Scientist: The target is the molybdopterin synthase sulfur carrier subunit from Alphaproteobacteria.

Target sequence: MKIFYFSWVREKVGISNEDFSLPQHVTNIEQLAKFLQSKGGGYSDAFADLSVIKAAVNREHVKLDCAISENDEVAFFPPVTGG

Starting nanobody, numbered sequentially: QVQLVETGGGLVQTGGSLRLSCKASGRSFLIIIAGWFRQAPGKERDFVAKILWFDGVTTYADSVKGRFTISRDNASNMVYLLMNNLKPEDTAVYYCAAWVLNYENPDAYGLPVYWGQGTQVTVSS

In silico complex, binder last:
Amino acid sequence: MKIFYFSWVREKVGISNEDFSLPQHVTNIEQLAKFLQSKGGGYSDAFADLSVIKAAVNREHVKLDCAISENDEVAFFPPVTGG
Amino acid sequence: QVQLVETGGGLVQTGGSLRLSCKASGRSFLIIIAGWFRQAPGKERDFVAKILWFDGVTTYADSVKGRFTISRDNASNMVYLLMNNLKPEDTAVYYCAAWVLNYENPDAYGLPVYWGQGTQVTVSS
Repeated sequence: MKIFYFSWVREKVGISNEDFSLPQHVTNIEQLAKFLQSKGGGYSDAFADLSVIKAAVNREHVKLDCAISENDEVAFFPPVTGG
Repeated sequence: QVQLVETGGGLVQTGGSLRLSCKASGRSFLIIIAGWFRQAPGKERDFVAKILWFDGVTTYADSVKGRFTISRDNASNMVYLLMNNLKPEDTAVYYCAAWVLNYENPDAYGLPVYWGQGTQVTVSS
């Protein structure tokens, strides 16, 4: 699985992307975000409040209950206001 | 890199209509918000309309509400502005803008915005 981090999510995590081995018990975006939060440090900061986290799977916007698999591309980014 | 190209500008009489188009092209990107802005000579660039890419929610400047309609085609990365009942004060260069996730060059300070080069709309009295 490839994970991308954008905007202040990227700033807090400290990297723009990573290759990630998806644990079998992690089956949706919310579970993935909570797993990443549990890593501590910048991940804990970035994923502290999931209500301000948006996700995309394979270049499509999704809700946090969206199912994921090992071959997916996932992106995490903040809500965007457009100025 | 993401490129935006506007088309559909031109000369039209007061009360007329125009439809502007904007094609977003490039590699490894996802549009999050698209919009239209305009700049009259000697003035600052003003907001016209925006659309949230996923759910299609629209926002308009008060000066164009009820006359202009923003829309998009997700599959083709196209953004449109249908302008009805045009007035001389609508004369400006119209710019397409898109806030994107750029997977080739993620921005640390926010989501990058890309701008087209603009298309001239002139409304004669």

All structures and binding effects here are computed and would need experimental confirmation.

Is the predicted effect of Y103N+G110D on affinity positive, negative, or null?

Colleague: Strongly negative. The binder's Tyr103, in CDR3, packs against the target's Phe4, Phe6, Arg59, Glu73 and Ala75, while Gly110 grazes target Ser7. The variant has no reliable pose. Asparagine probably cannot cover that largely hydrophobic patch, though the added charge may also hurt.

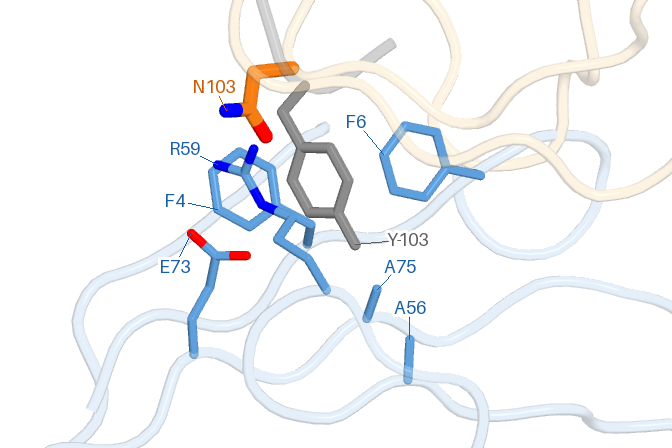
Y103N overlaid on the baseline pose near target Phe4, Phe6 and Glu73, with the old side chain gray, the new orange and target residues blue. Each close-up shows one of several predicted models, with close polar atoms joined by dashes; a bond that most other predictions lack is treated as absent in the text.

Scientist: How would L101Q+Y103F change the interaction?

Colleague: It is predicted to weaken it greatly, leaving no dependable pose. Leu101 in CDR3 normally rests on the target's Phe6 and Phe77. Polar glutamine probably suits those rings poorly, but Tyr103 also loses its hydroxyl, so the effects cannot be separated.

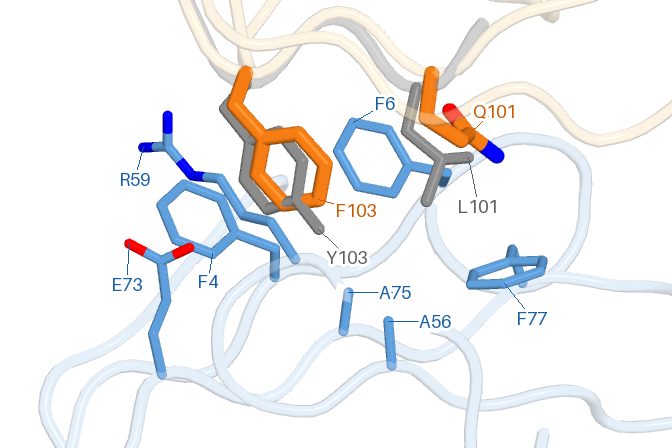
L101Q and Y103F beside target Phe4, Phe6 and Phe77.

Scientist: Is the L30P+I32P+Y109F variant a stronger binder?

Colleague: No, it is modelled as far weaker, with its placement uncertain. In the baseline's CDR1, Leu30 contacts target Arg59 and His61, and Ile32 contacts His61, Phe77 and Val80. Two prolines could distort this loop. Tyr109 in CDR3 only brushes target Glu11, making it a less obvious cause.

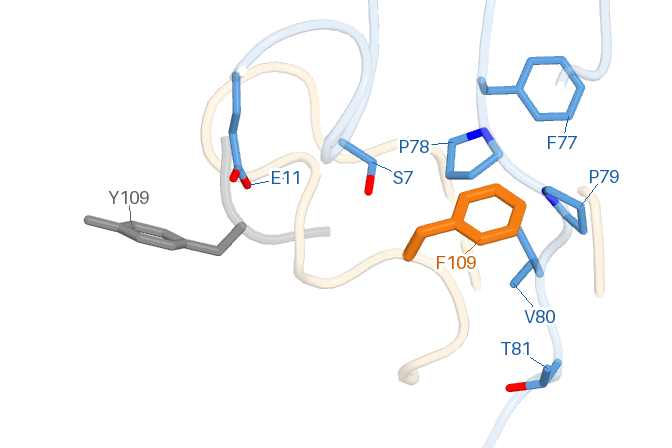
Y109F overlaid on the baseline pose near target Ser7 and Glu11.

Scientist: What effect is expected from I32T+Y103F+Y109W?

Colleague: A negative one. Smaller, polar Thr32 keeps just a faint touch on target Phe77. Phe103 retains most of tyrosine's partners but loses Glu73, and Trp109 only skims Arg10 and Glu11. The binder's Lys50 also loses its hydrogen bond to the target's Thr81 backbone.

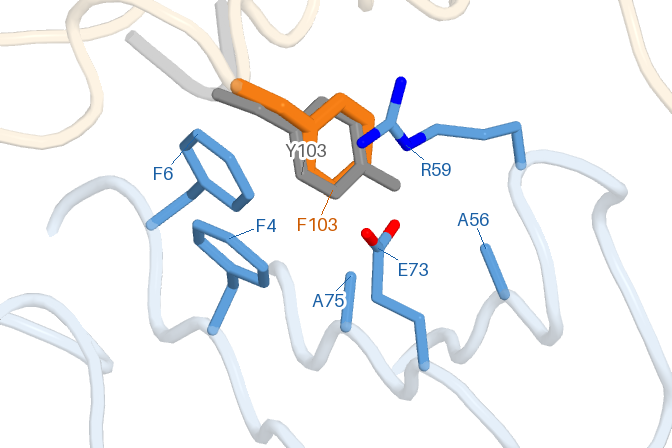
Y103F among target Phe4, Phe6, Arg59 and Glu73.

Scientist: What would F54Y+E104D+Y109D do to the interaction?

Colleague: It would strengthen it, by prediction, and this becomes the baseline. Asp109 forms a salt bridge with the target's helical Arg10, despite the like charge of nearby Glu11. Tyr54 in CDR2 keeps packing on His61, and CDR3 position 104 has no lasting contact either way. The salt bridge is a plausible contributor, but contacts also shift elsewhere: binder Ile31 gains a backbone hydrogen bond to His61.

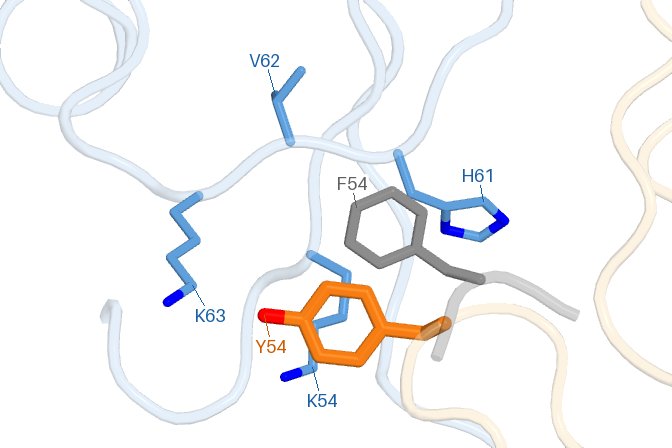
F54Y beside target His61 and Lys63.

Scientist: Does R27Y+Y103S make a stronger binder?

Colleague: No, a much weaker one in the prediction, without a trustworthy pose. Arg27 in CDR1 has no stable target contact to lose. The likelier cause is small serine replacing the ring that spans target Phe4 and Phe6.

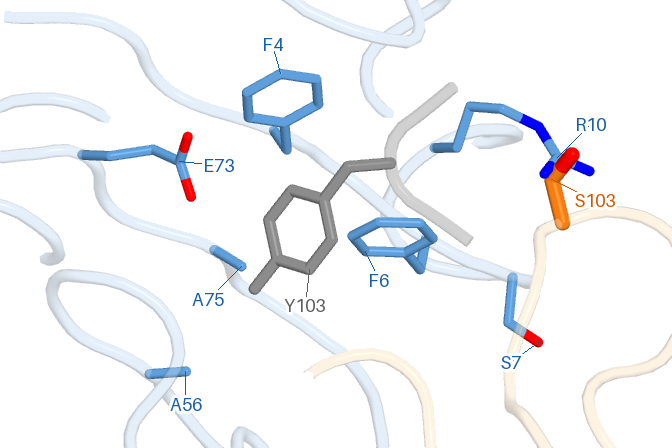
Y103S overlaid on the baseline pose near target Phe4, Phe6 and Ala75.

Scientist: Is the computed effect of K50R+D107L positive, negative, or null?

Colleague: Negative. Lys50 in CDR2 packs against and hydrogen-bonds to Gly82 in the target's tail, whereas bulkier arginine only grazes Gly83. In CDR3, Leu107 trades aspartate's hydrogen bond to target Ser16 for a backbone bond with Ser7. Either change could account for the decline.

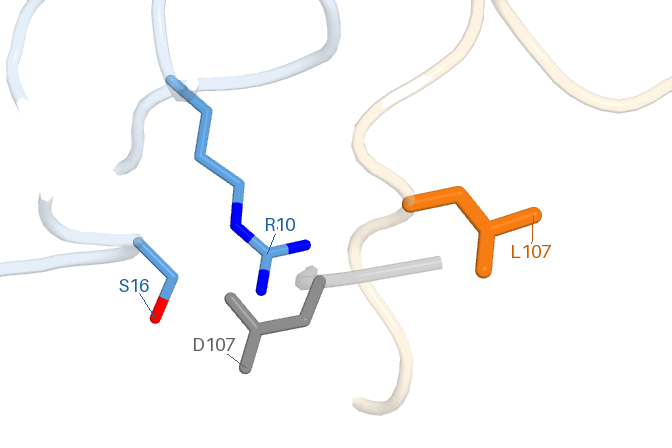
D107L near target Arg10 and Ser16.

Scientist: How would L30E+Y54D+L111M affect binding?

Colleague: It is expected to weaken it sharply, and no convincing pose emerges. The binder's Leu30 lies against target His61 and Phe77, and Tyr54 against His61. Carboxylates probably replace that packing poorly. Leu111 in CDR3 has only slight contact with target Val80, and methionine's role is unclear.

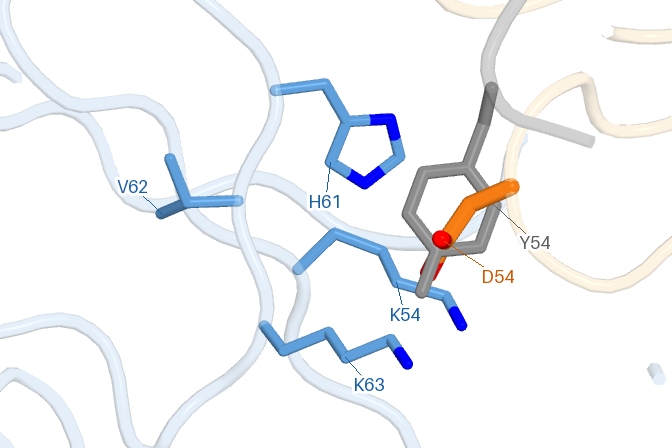
Y54D near target Lys54, His61 and Lys63.

Scientist: Is S28W+Y54N+Y103I a stronger binder?

Colleague: No, it is predicted to be weaker. Ile103 reaches only target Phe4, while Asn54 still contacts His61. In CDR1, Ser28 merely brushes Arg59, but Trp28 takes over Tyr103's patch, packing on Phe4, Phe6, Arg59 and Ala75 and hydrogen-bonding to Glu73. Meanwhile CDR3 loses hydrogen bonds to target Ser16 and Arg10, so supplying the ring from another loop apparently does not compensate.

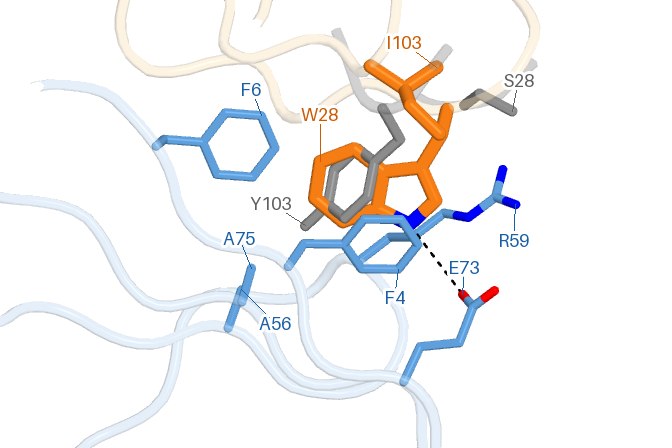
S28W and Y103I near target Phe4, Phe6, Arg59 and Glu73.

Scientist: Which way does S28N+N102V+Y103W move predicted affinity?

Colleague: Down. Trp103 covers target Phe4, Phe6 and Arg59 and hydrogen-bonds to Glu73, but misses Ala75. Asn28 gains a hydrogen bond to Arg59, and CDR3 position 102 still just skims Phe6. Elsewhere, binder Leu30 loses Phe77 and Ile31 loses its bond to His61. The larger ring may shift the fit at a cost exceeding those gains.

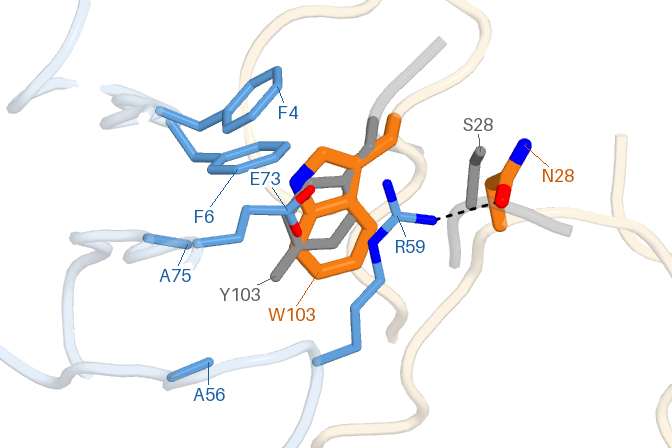
S28N and Y103W near target Phe4, Arg59 and Glu73.

Scientist: How would I31K+W53F+L111H change the interaction?

Colleague: The models say it would weaken it. Lys31 in CDR1 keeps the backbone bond to target His61, Phe53 in CDR2 packs there more than tryptophan does, and His111 lightly touches Ser7 and Val80. These contacts don't explain the decline.

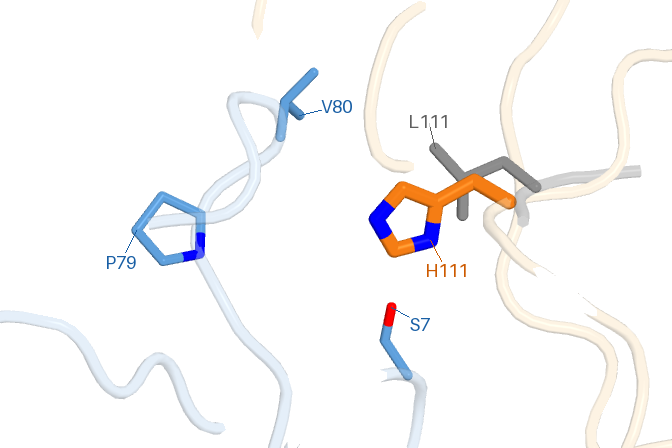
L111H beside target Ser7, Pro79 and Val80.

Scientist: Does S28N+Y103L bind more tightly?

Colleague: No, its predicted binding is far weaker, with no credible pose. Asn28 is compatible with a pose in the Trp103 variant, which points toward Leu103. Hydrophobicity alone seems insufficient over target Phe4 and Phe6, where a flat ring may matter.

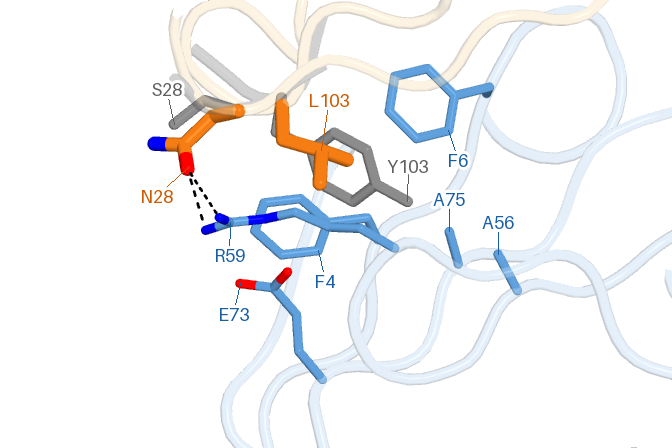
S28N and Y103L near target Phe4, Phe6 and Arg59.

Scientist: What is the expected effect of N102F+P106L?

Colleague: Strongly negative, and the pose becomes unreliable. The baseline's Pro106 in CDR3 packs against target Phe4, Phe6 and Ser16, with a backbone hydrogen bond to Arg10, while Asn102 hardly meets Phe6. Two larger side chains might crowd this surface or reshape the loop.

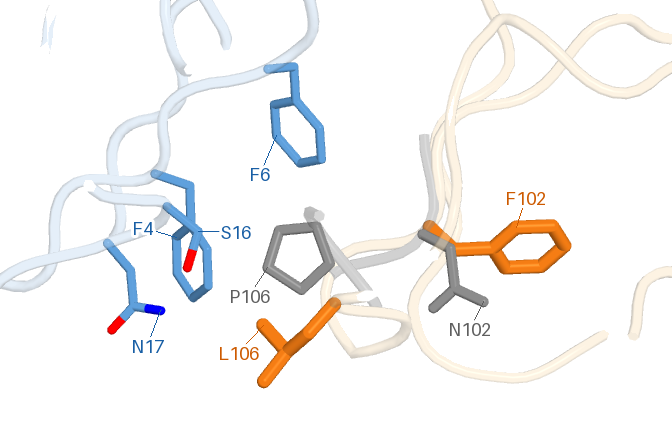
N102F and P106L near target Phe4, Phe6 and Ser16.

Scientist: How would A108E+P112Y alter binding?

Colleague: It is predicted to strengthen it, so both CDR3 substitutions join the baseline. Glu108 keeps alanine's backbone bond to target Arg10, and position 112 remains without steady contact. Binder Asn105 gains a backbone bond to Arg10, and Ile33 and Trp99 gain packing on the tail's Thr81 and Gly82, although Pro106 leaves Phe4 and Phe6. The benefit may come from loop repositioning or from negative charge near Arg10.

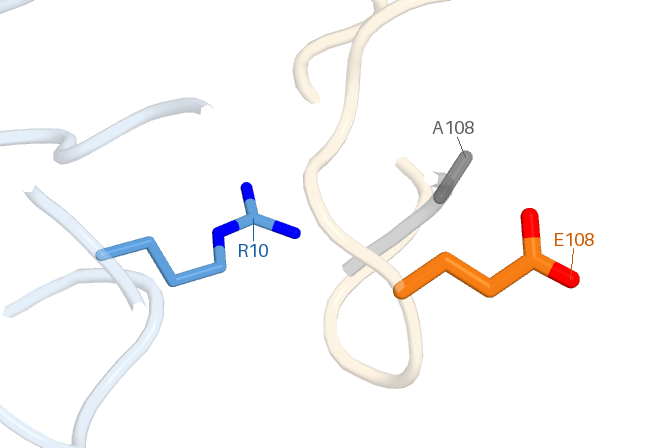
A108E beside target Arg10.

Scientist: Is the I32L+L52R+P106V variant a stronger binder?

Colleague: Yes, it is modelled as stronger, and all three carry forward. Leu32 keeps target Val80 and exchanges His61 for Phe77, a natural partner for leucine. Arg52 in CDR2 gives up a faint Val80 contact, and Val106 only skims Arg10, Ser16 and Asn17. Elsewhere, binder Ser28 gains a hydrogen bond to Arg59, Lys50 packs on Gly82 and Leu111 on Ser7. No single substitution can take the credit.

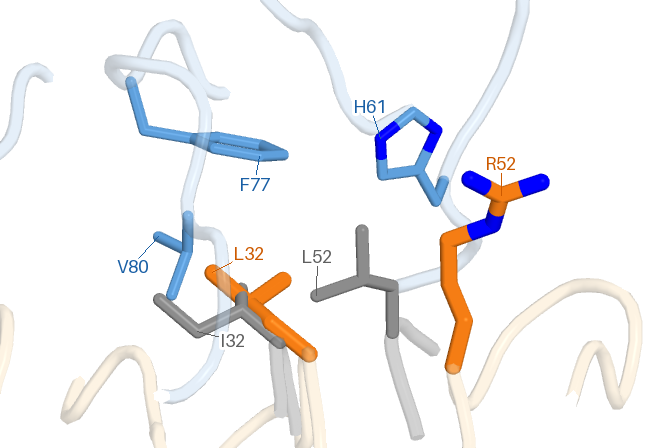
I32L and L52R near target His61, Phe77 and Val80.

Scientist: Is the predicted effect of S28R+Y54L positive, negative, or null?

Colleague: Negative. Arg28 replaces serine's hydrogen bond to target Arg59 with packing that brings two positive charges together, which is probably unfavorable. Leu54 keeps His61 and adds Val62, though losing the ring could also cost something.

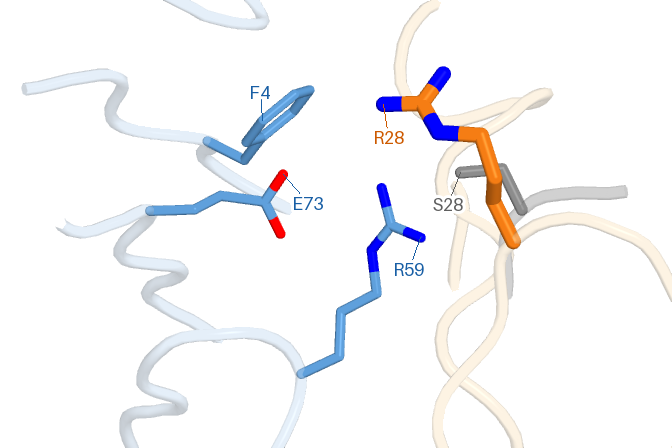
S28R near target Phe4, Arg59 and Glu73.

Scientist: How would L32Q+Y54F+E108A change the interaction?

Colleague: It would weaken it greatly, according to the prediction. Gln32 still contacts target Phe77 and Val80 and adds a hydrogen bond to His61, but puts a polar amide against hydrophobic partners. Phe54 stays on His61, while Ala108 loses the backbone bond to Arg10. Binder Ser28 loses its bond to Arg59, and Ile33 and Lys50 both lose Thr81, apparently outweighing new contacts from Leu30 and Ile31.

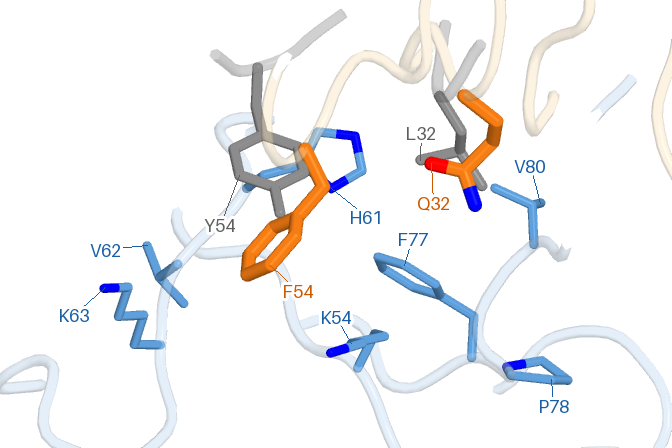
L32Q and Y54F near target His61, Phe77 and Val80.

Scientist: Which design comes out best, and what does this target want?

Colleague: The best carries I32L+L52R+F54Y+E104D+P106V+A108E+Y109D+P112Y. It is predicted to bind far better than the start, with a confidently modelled interface.

Its sequence: QVQLVETGGGLVQTGGSLRLSCKASGRSFLILIAGWFRQAPGKERDFVAKIRWYDGVTTYADSVKGRFTISRDNASNMVYLLMNNLKPEDTAVYYCAAWVLNYDNVDEDGLYVYWGQGTQVTVSS

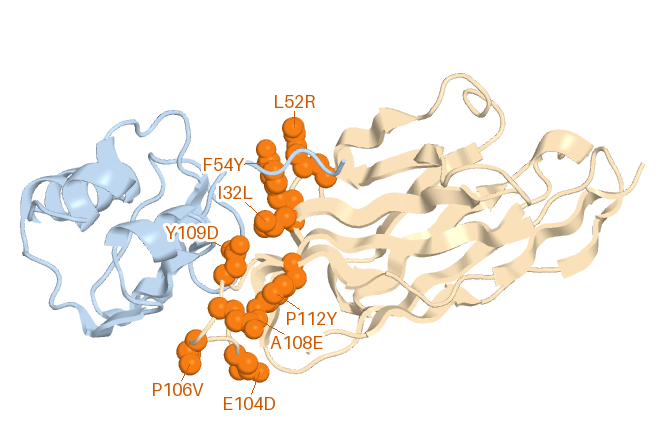
The final complex, with the target pale blue, the binder pale orange and side chains differing from the start as orange spheres.

Colleague: The predictions favor hydrophobic coverage of the target's strands: Tyr103 over Phe4, Phe6 and Ala75, Leu101 on Phe6 and Phe77, and Leu32 on Phe77 and Val80. Every variant replacing Tyr103 fares worse, though each has other substitutions too. Binder Ile33, Trp99 and Leu111 pack along the target's Pro78 to Gly82 stretch, where Lys50 bonds to the Thr81 backbone.

Around that core, they favor small, polar Ser28 and nonpolar Leu30 at target Arg59, and Tyr54 against His61. They also favor acidic residues at binder positions 108 and 109, although the final hydrogen bonds there use the backbone, joining Asn105 and Glu108 to target Arg10 and Asp109 to Ser7.

They argue against polar replacements at binder positions 32 and 101, acids at 30 and 54, prolines in CDR1, and positive charge facing target Arg59.